The target is the sulfur carrier subunit of molybdopterin synthase from Actinomycetota, or possibly one domain of it. The site takes in its C-terminal tail, a neighbouring patch of strands and a short, charged helix.

Target sequence: MPRVHLMADHRRFTDGVATLEVEGATVGAVIDELERRYPGLGELLTHGASAGIDGVIHADPQYLAVGPDTDIWFVAPLSGG

The starting binder is an antibody Fv: VH: QVQLVQSGAEVKKPGSSVKVSCKASGGIFRFDGISWVRQAPGQGLEWMGGIIIMFGKTNYAQKFQGRVTITADESTSTAYMELSSLRSEDTAVYYCARKNLFDDEDDGWVWGQGTTVTVSS VL: QSVLTQPPSVSEAPRQRVTISCSGSSSNIGLGYVNWYQQLPGKAPKLLIYYDDERASGVSDRFSGSKSGTSASLAISGLQSEDEADYYCAAYDYSLKAVVFGGGTQLTVL

The two are predicted to dock like this:
């Protein structure tokens, strides 16, 4: 399963869990599964989403294919400041 | 304790540029997000843009797109904001603010002391 | 014209309670977190509240934040003269892809 890495702003939905293994063949499918597990998180990740994969930042990442050894870093905007 | 120290006041002519520095201490700079916010005399707070240092990812408010450049130097723990093509309307106090983006126990946004930039002919 | 709407001023007597409203939209407050800042005259803004309702370190429990739908509120109880300041709400707007501030509220303690 792809490994998801969350920033502090995201971890309020996961009770502080920073790293998760999540099923999905695309970033979008991973986001959908995160929304199912943690209501509200997928909505947050979908809007203004950027993701770091293999050291590269991708805008609009939802259609990107991911594999079982992929690390996905979701990037939060600089909220509130 | 994270602290931000900004460069000193600047007096500039219209059409020139200004580059304000913001040196951070007491944290792990690579994990920070840095925002730049200005305040014209007697006015409210206006967000200019920011940088997520780990990824080198910048975002700029549409009003400043094309005139503002935000950079960071990890070796000196210093962020910079450069504003070009200055006009009298750019006279303001310029603030940097930072937050650790990867630490749940972070105290949130901490602000620098502000840098007064005066644009006059 | 601020994206987030705050009353320009509020006033209340010492030791009483005041609320400061912040009205936004589904693209900002409805999707993300609200922060509140206090700005004393001549000073840099100071974070009071983040994640809608969490107090920053060292902030008195007389300050509290709340959010409902696309609106947020800052409440200050036990008003003191030291609370006289400008107060700003802030949020990220996902449509504008930018941080937005309210226009600010000047609090007077009468």
């Amino acid at each position: 399963m792809p490994r998801v890495h969350l920033m502090a702003d995201h971890r309020r939905f996961t009770d502080g869990v920073a790293t998760l293994e999540v099923e999905g063949a695309t970033v979008g499918a991973v986001i959908d599964e995160l929304e199912r597990r943690y209501p509200g998180l997928g909505e947050l990740l979908t809007h203004g989403a950027s993701a770091g994969i293999d050291g590269v930042i991708h805008a609009d990442p939802q259609y990107l294919a991911v594999g079982p050894d992929t690390d996905i870093w979701f990037v939060a905007p600089l909220s509130g400041g | 304790q994270v602290q931000l120290v900004q460069s000193g006041a600047e007096v500039k002519k219209p059409g020139s540029s200004v580059k304000v520095s913001c040196k951070a201490s007491g944290g792990i700079f690579r994990f920070d997000g840095i925002s730049w916010v200005r305040q014209a005399p007697g006015q409210g707070l206006e967000w200019m843009g920011g940088i997520i240092i780990m990824f080198g990812k910048t975002n700029y408010a549409q009003k400043f797109q094309g005139r503002v450049t935000i950079t960071a130097d990890e070796s000196t723990s210093t962020a910079y904001m450069e504003l070009s093509s200055l006009r009298s309307e750019d006279t303001a106090v310029y603030y940097c603010a930072r937050k650790n983006l990867f630490d749940d126990e972070d105290d949130g946004w901490v602000w620098g002391q502000g840098t007064t930039v005066t644009v006059s002919s | 014209q601020s994206v987030l709407t705050q009353p320009p001023s509020v006033s209340e007597a010492p030791r009483q309670r005041v609320t400061i409203s912040c009205s936004g939209s589904s693209s900002n407050i409805g999707l993300g977190y609200v922060n509140w800042y206090q700005q004393l005259p001549g000073k840099a803004p100071k974070l009071l509240i983040y994640y809608d309702d969490e107090r920053a370190s060292g902030v008195s429990d007389r300050f509290s934040g709340s959010k409902s739908g696309t609106s947020a509120s800052l409440a200050i109880s036990g008003l003191q003269s030291e609370d006289e300041a400008d107060y700003y709400c802030a949020a990220y707007d996902y449509s504008l892809k930018a941080v937005v501030f309210g226009g600010g509220t000047q609090l007077t303690v009468l």

Binder residues always carry HC or LC, for heavy or light chain, and all others are the target's. Numbering is sequential along each chain. All structures and rankings here are computed predictions, untested by experiment.

At the start, the tail, Leu78 to Gly81, lies between the two chains. HC Phe55 and HC Phe102 meet the strands around Ile57 and Trp73, while HC Lys99, HC Asp104 and LC Glu54 pair with Asp9, Arg11 and Arg12 of the helix, respectively.

## Mutant 1: CDR-L1

LC p.Leu31Thr ranks about level with the starting design. Threonine rests against His47 as leucine does, so this contact seems to tolerate a smaller, more polar side chain. The change is not kept.

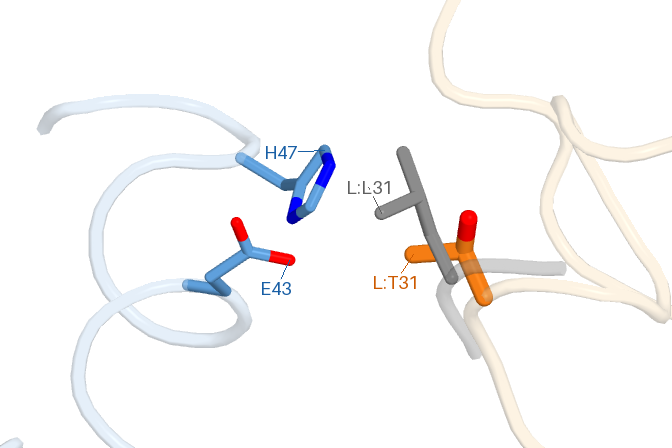
LC p.Leu31Thr beside Glu43 and His47, with the old side chain gray, the new one orange and target residues blue. Only one of the repeated predictions is pictured each time, with dashes for its possible hydrogen bonds; the text follows the consensus of the predictions, so the two can differ.

## Mutant 2: CDR-H2, H3 and L3

HC p.Phe55Ile + HC p.Lys99His + LC p.Val99Trp ranks far lower. Beforehand, HC Phe55 covers Ile57, Trp73 and Val75, HC Lys99 pairs with Asp9, and LC Val99 lies against Gly80 and Gly81. The mutant cannot be placed reliably, so its contacts are unknown. Tryptophan might crowd the tail, but no single change can be blamed.

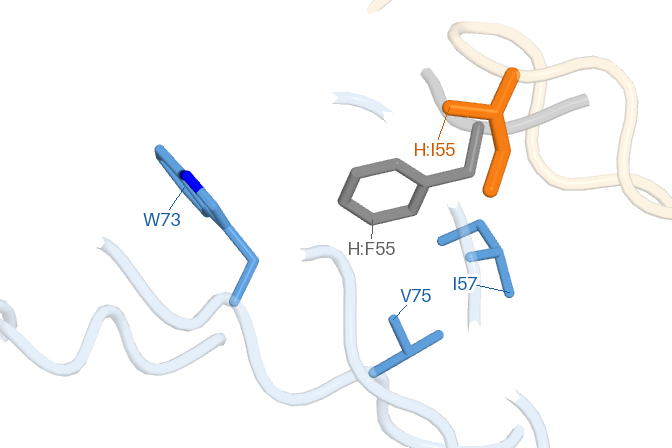
HC p.Phe55Ile near Ile57, Trp73 and Val75, with the mutant superimposed on the earlier pose.

## Mutant 3: CDR-H3

With HC p.Trp109Gln, the design ranks lower. The indole lies against Leu78, Gly80 and Gly81 and hydrogen bonds to the Ser79 backbone. Glutamine offers only a bond to the Gly80 backbone, and HC Ser35 loses its bond to Gly81. The tail probably benefits from a broad surface to rest on.

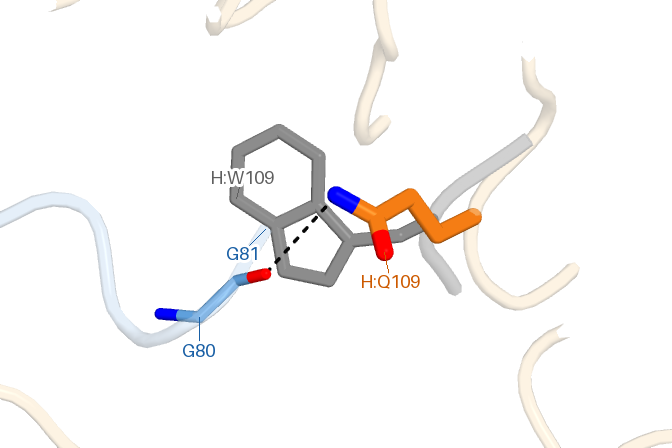
HC p.Trp109Gln near Gly80 and Gly81, with the old binder superimposed on the new pose.

## Mutant 4: Around the tail

HC p.Ile34Ala + HC p.Gly50Gln + LC p.Asn35Ser leaves the ranking essentially unchanged. HC Gln50 reaches Leu78 and bonds to its backbone, whereas the shorter LC Ser35 gives up the asparagine's bond to Gly80. HC Ala34 loses only a marginal contact with Leu78. Gains and losses may cancel, and the starting design stays.

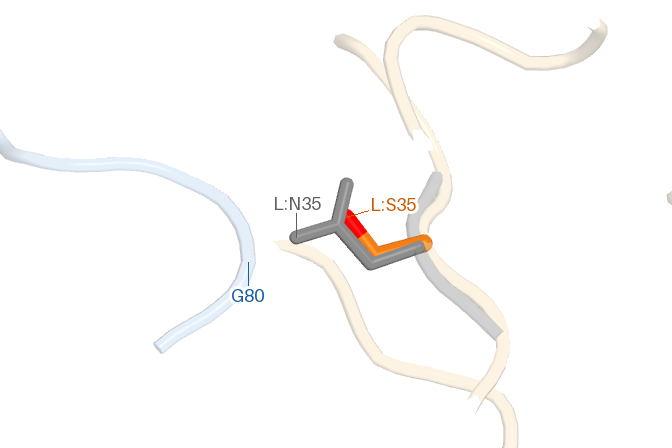
LC p.Asn35Ser beside Gly80, with the old binder superimposed on the new pose.

## Mutant 5: The heavy-chain loops

The combination HC p.Gly33Asp + HC p.Ile51Leu + HC p.Leu101Lys ranks lower. HC Lys101 keeps the leucine's contacts with Met7 and the Ala8 backbone, but trades Leu78 for a bond to the Ala76 backbone. HC Asp33 now meets Leu78, while HC position 51 remains peripheral. Charges beside this nonpolar residue may be costly, although the changes are not separated.

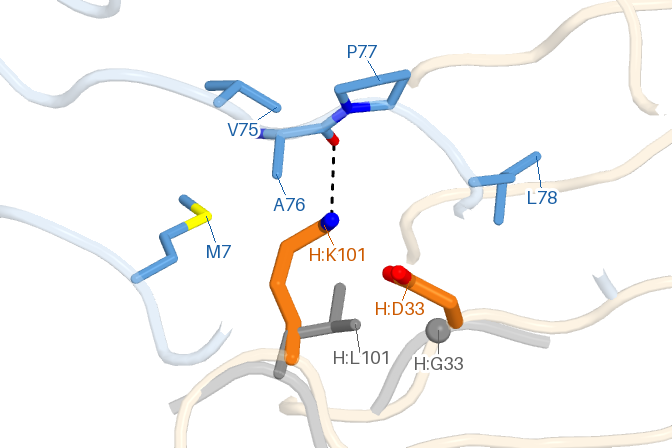
HC p.Leu101Lys + HC p.Gly33Asp with Met7 and Val75 through Leu78.

## Mutant 6: CDR-L3

LC p.Tyr92Arg ranks lower than the starting design. Arginine forms a salt bridge with Asp9, touches Ala76 and bonds to the Leu78 backbone. However, the ring's packing against Pro77 and Ser79 disappears, and HC Ser35 lets go of Gly81. The new polar contacts apparently do not repay the disturbance along the tail.

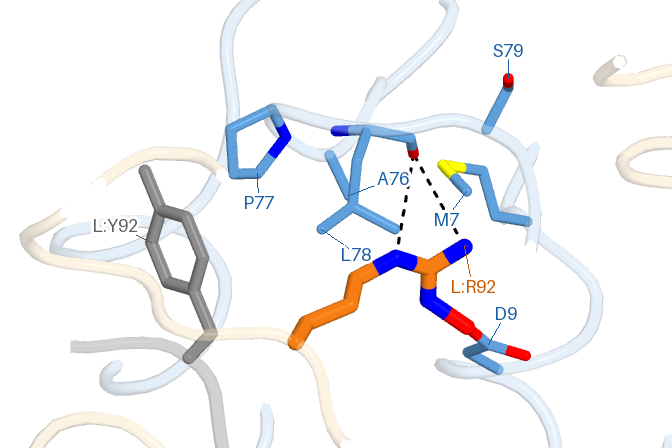
LC p.Tyr92Arg with Asp9 and Ala76 through Ser79.

## Mutant 7: CDR-L1

LC p.Leu31Arg makes no real difference to the ranking and is set aside. Arginine only grazes His47, and LC Tyr94 also loses touch with that residue. Together with the threonine result, this suggests that packing on His47 contributes little.

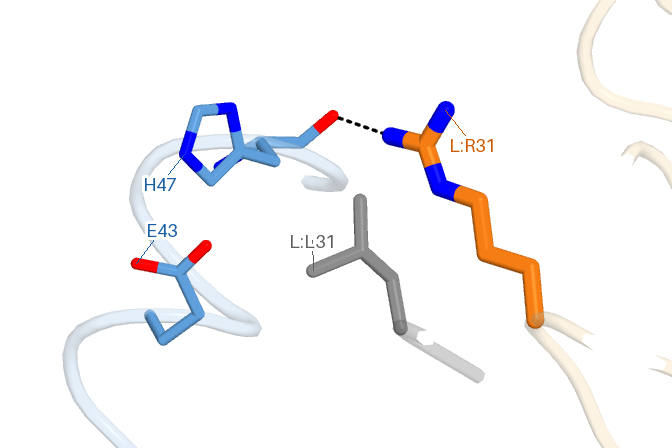
LC p.Leu31Arg beside Glu43 and His47.

## Mutant 8: CDR-H3

The ranking holds steady with HC p.Phe102Tyr. Either ring sits against Met7 and Trp73, and the backbone hydrogen bond to Arg11 persists. The hydroxyl seems to be accommodated without adding anything, and phenylalanine stays.

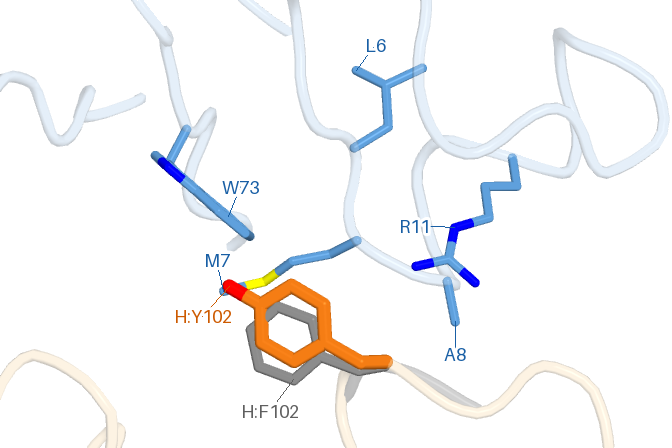
HC p.Phe102Tyr among Met7, Arg11 and Trp73.

## Mutant 9: Three aromatic positions

HC p.Phe102Glu + LC p.Tyr51Gln + LC p.Tyr94His ranks lower. HC Glu102 gains a salt bridge with Arg11 but leaves Trp73. LC Gln51 loses the tyrosine's hydrogen bond to Asp9 and most of its packing on the helix. LC His94 bonds to the His47 backbone but leaves Pro77. Lost aromatic packing is a plausible cause, though it cannot be pinned on one position.

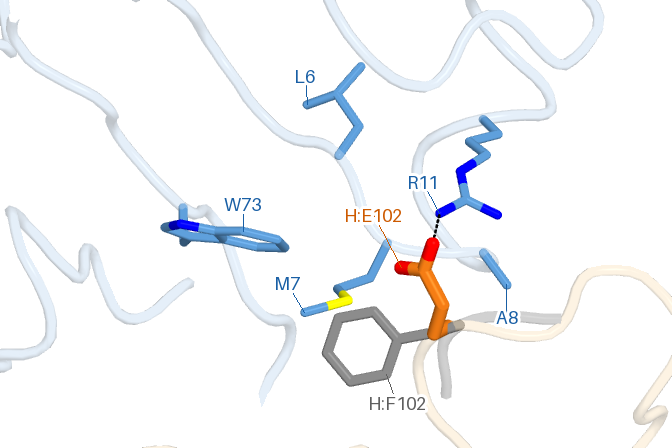
HC p.Phe102Glu among Met7, Arg11 and Trp73.

## Mutant 10: CDR-H3

HC p.Lys99Glu ranks higher and becomes the best design so far. The lysine's salt bridge with Asp9 goes. Glutamate instead lies along Leu78 and Ser79, hydrogen bonding to the Ser79 side chain and the backbones of Ser79 and Gly80. LC Asn35 gains a bond to Ser79 and LC Tyr37 to Gly81, while HC Ser35 and HC Trp109 lose their bonds to the tail. A carboxylate can accept hydrogen bonds from exposed backbone amides, which probably explains its fit to a segment with so few side chains to grip.

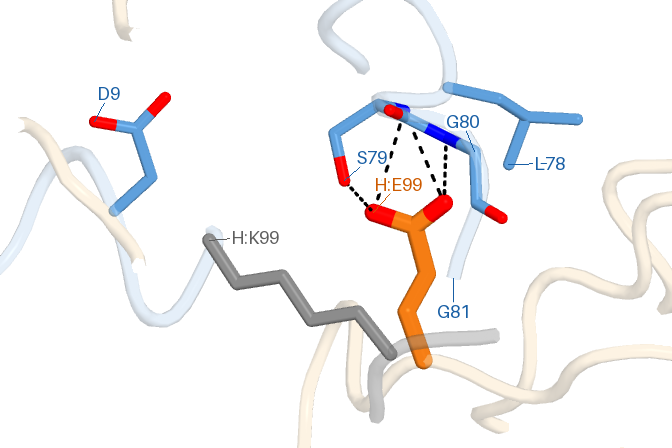
HC p.Lys99Glu with Asp9 and Leu78 through Gly81.

## Mutant 11: CDR-H3

Added to that design, HC p.Asp104Tyr ranks about the same and is not retained. The salt bridge with Arg11 gives way to packing against Arg11 and Ala18 and a hydrogen bond to the Leu6 backbone. It looks like an even exchange.

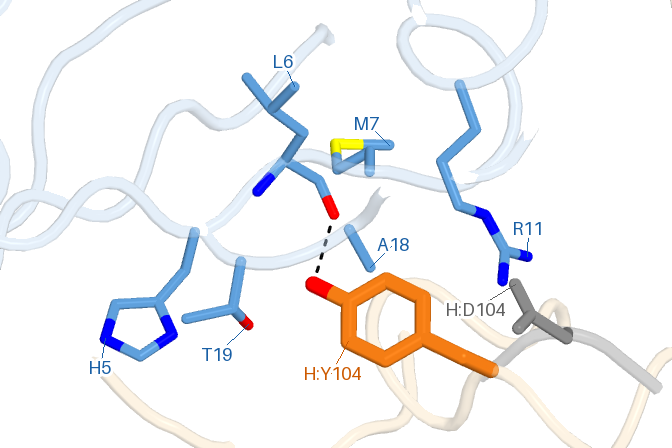
HC p.Asp104Tyr near Leu6, Arg11 and Ala18.

## Mutant 12: CDR-H3, L1 and L3

HC p.Asp104Tyr + LC p.Tyr33Arg + LC p.Leu96Arg ranks higher, and all three changes carry forward. LC Arg33 replaces a hydrogen bond to Asp9 with a salt bridge, despite the like charge of nearby Arg12. HC Tyr104 gives up the Arg11 salt bridge and only brushes the target, and LC position 96 has no stable contact before or after. Pairing with Asp9, which HC position 99 no longer does, is the likeliest benefit, but this mutant alone cannot establish that.

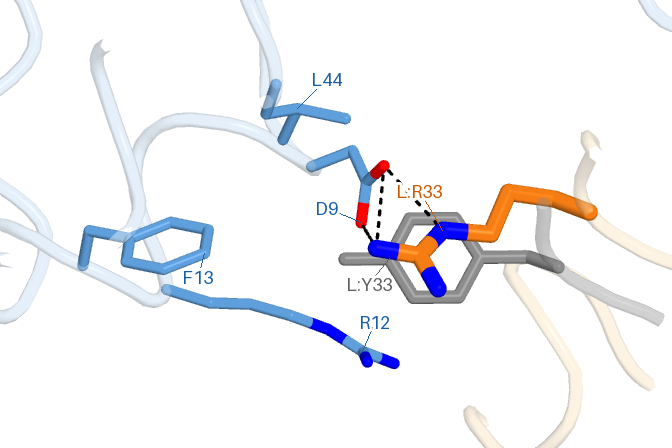
LC p.Tyr33Arg with Asp9, Arg12, Phe13 and Leu44.

## Mutant 13: CDR-H3

With HC p.Gly108His, the design ranks higher and takes over as the best so far. Neither residue makes a lasting contact with the target, so direct contacts do not explain the result. Elsewhere, HC Ile52 gains Ile57 and HC Phe102 gains Leu6. Replacing a flexible glycine may help settle the loop.

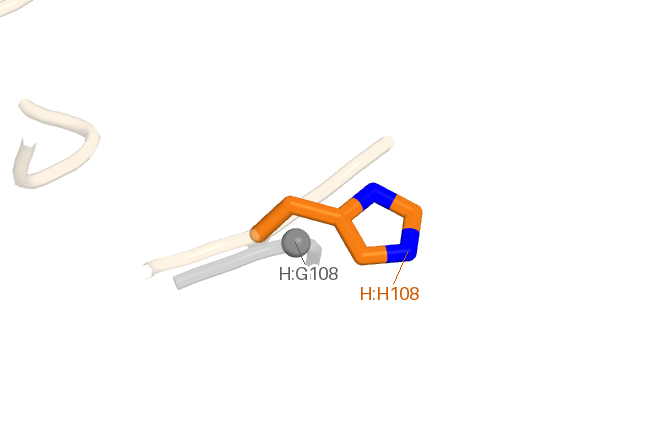
HC p.Gly108His, with no target residue near enough to be drawn.

## Mutant 14: CDR-H3

HC p.Phe102Ile ranks lower. Phenylalanine by now spans Leu6, Met7, Trp73 and Val75. Isoleucine holds only Met7 and Trp73 of these, although its backbone bonds to Arg11, and HC Ile52 loses Ile57 and Val75. Since tyrosine is tolerated in the starting design, this patch seems to favor the reach of an aromatic ring.

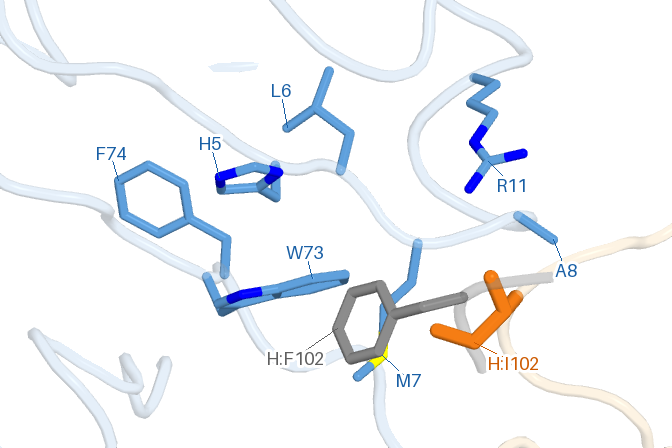
HC p.Phe102Ile among Leu6, Met7, Arg11 and Trp73.

## Mutant 15: CDR-H1, H3 and L3

HC p.Ile34Val + HC p.Leu101Gln + LC p.Tyr92Leu ranks far lower than the best design so far. HC Gln101 makes a backbone bond with Ala8 but loses the leucine's packing on Met7. LC Leu92 still meets Pro77, and HC position 34 stays marginal. Some packing on Val56, Ile57 and Arg11 also goes. Lost nonpolar contact may contribute, but the size of the drop is not fully explained.

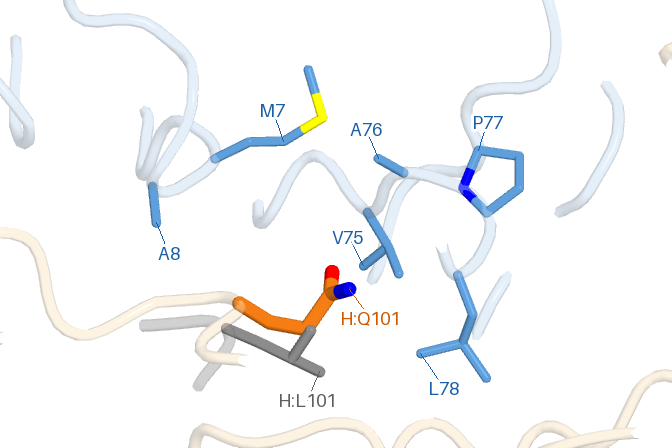
HC p.Leu101Gln with Met7, Ala8 and Val75 through Leu78.

## Mutant 16: CDR-H2

The design ranks lower with HC p.Met54Tyr. Both side chains touch Trp73, but HC Ile52 loses Ile57 and HC Phe102 loses Leu6, even as HC Trp111 gains a bond to Gly81. A rigid ring may fit less easily than flexible methionine and shift its neighbours.

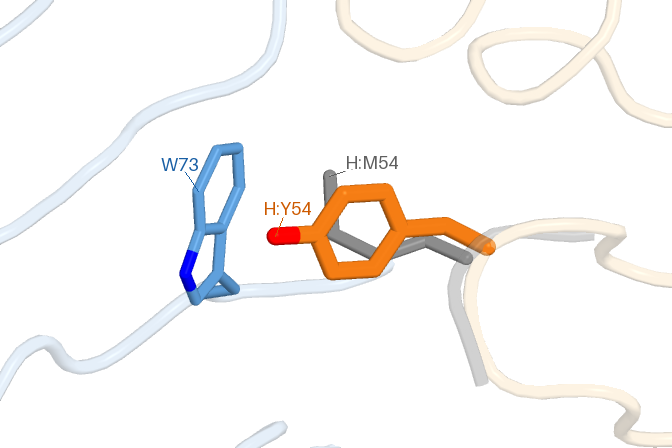
HC p.Met54Tyr beside Trp73.

## Mutant 17: CDR-H2, H3 and L1

HC p.Phe55Ile + HC p.Arg98Lys + LC p.Arg33Tyr ranks far lower. HC Phe55 spreads across Gly52, Gly55, Val56, Ile57 and Trp73, whereas isoleucine reaches only Ile57 and Val75. LC Tyr33 cannot keep the Asp9 salt bridge, and HC position 98 hardly meets Gly81 either way. Weakening strand and helix contacts together probably accounts for the drop.

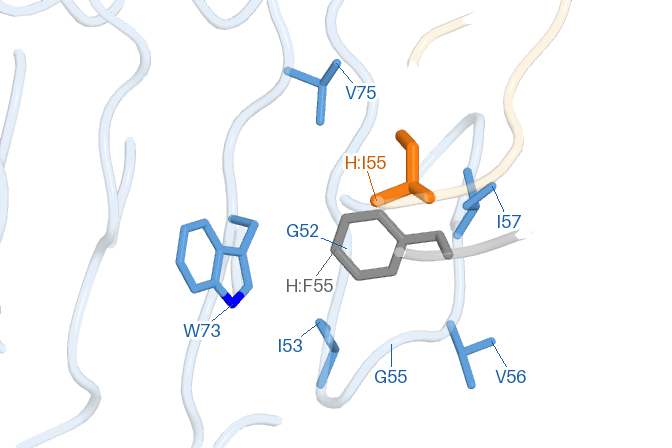
HC p.Phe55Ile with Gly52, Gly55, Ile57, Trp73 and Val75.

## Mutant 18: CDR-L1

On its own, LC p.Arg33Tyr ranks lower. Tyrosine still touches Asp9, but a neutral hydrogen bond replaces the salt bridge. This reversion isolates the value of LC Arg33 and supports the charge-pairing reading of mutant 12. It also suggests that the heavy-chain changes add to the larger drop in mutant 17.

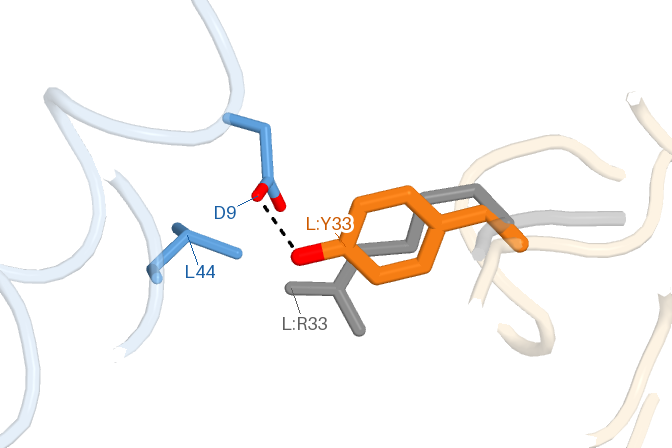
LC p.Arg33Tyr beside Asp9 and Leu44.

## What the predictions favor

The best design overall is mutant 13, which ranks far higher than the start and has a confidently predicted interface. It carries HC p.Lys99Glu + HC p.Asp104Tyr + HC p.Gly108His + LC p.Tyr33Arg + LC p.Leu96Arg.

Final sequence: VH: QVQLVQSGAEVKKPGSSVKVSCKASGGIFRFDGISWVRQAPGQGLEWMGGIIIMFGKTNYAQKFQGRVTITADESTSTAYMELSSLRSEDTAVYYCARENLFDYEDDHWVWGQGTTVTVSS VL: QSVLTQPPSVSEAPRQRVTISCSGSSSNIGLGRVNWYQQLPGKAPKLLIYYDDERASGVSDRFSGSKSGTSASLAISGLQSEDEADYYCAAYDYSRKAVVFGGGTQLTVL

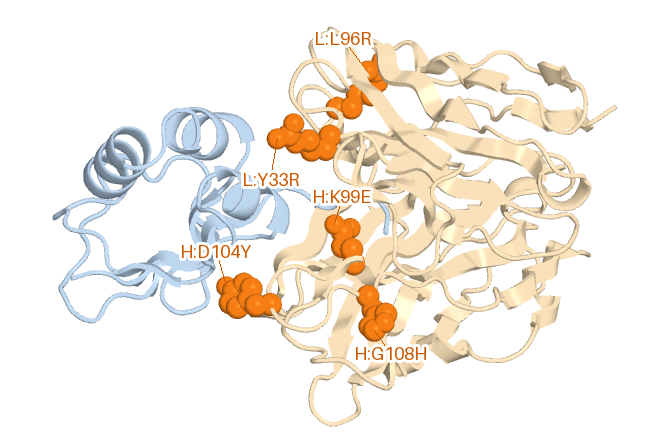
The final complex, with the target pale blue, the binder pale orange and side chains that differ from the start as orange spheres.

The predictions favor a binder that hydrogen bonds to the tail through glutamate at HC 99, with HC Trp109 and LC Tyr92 supplying aromatic surfaces alongside. At the helix they favor arginine at LC 33, opposite Asp9. Over Met7 and the strands they favor an aromatic ring at HC 102 and methionine over tyrosine at HC 54. HC Phe55 and HC Leu101 also look worth keeping, although they are only changed in combinations. Histidine is preferred to glycine at HC 108, apparently for indirect reasons.

LC 31 and HC 104 tolerate the alternatives tried, and the contribution of LC Arg96 is unknown. The main thing to avoid is giving up broad aromatic packing on the tail or strands, which ranks lower even where a new hydrogen bond or salt bridge appears.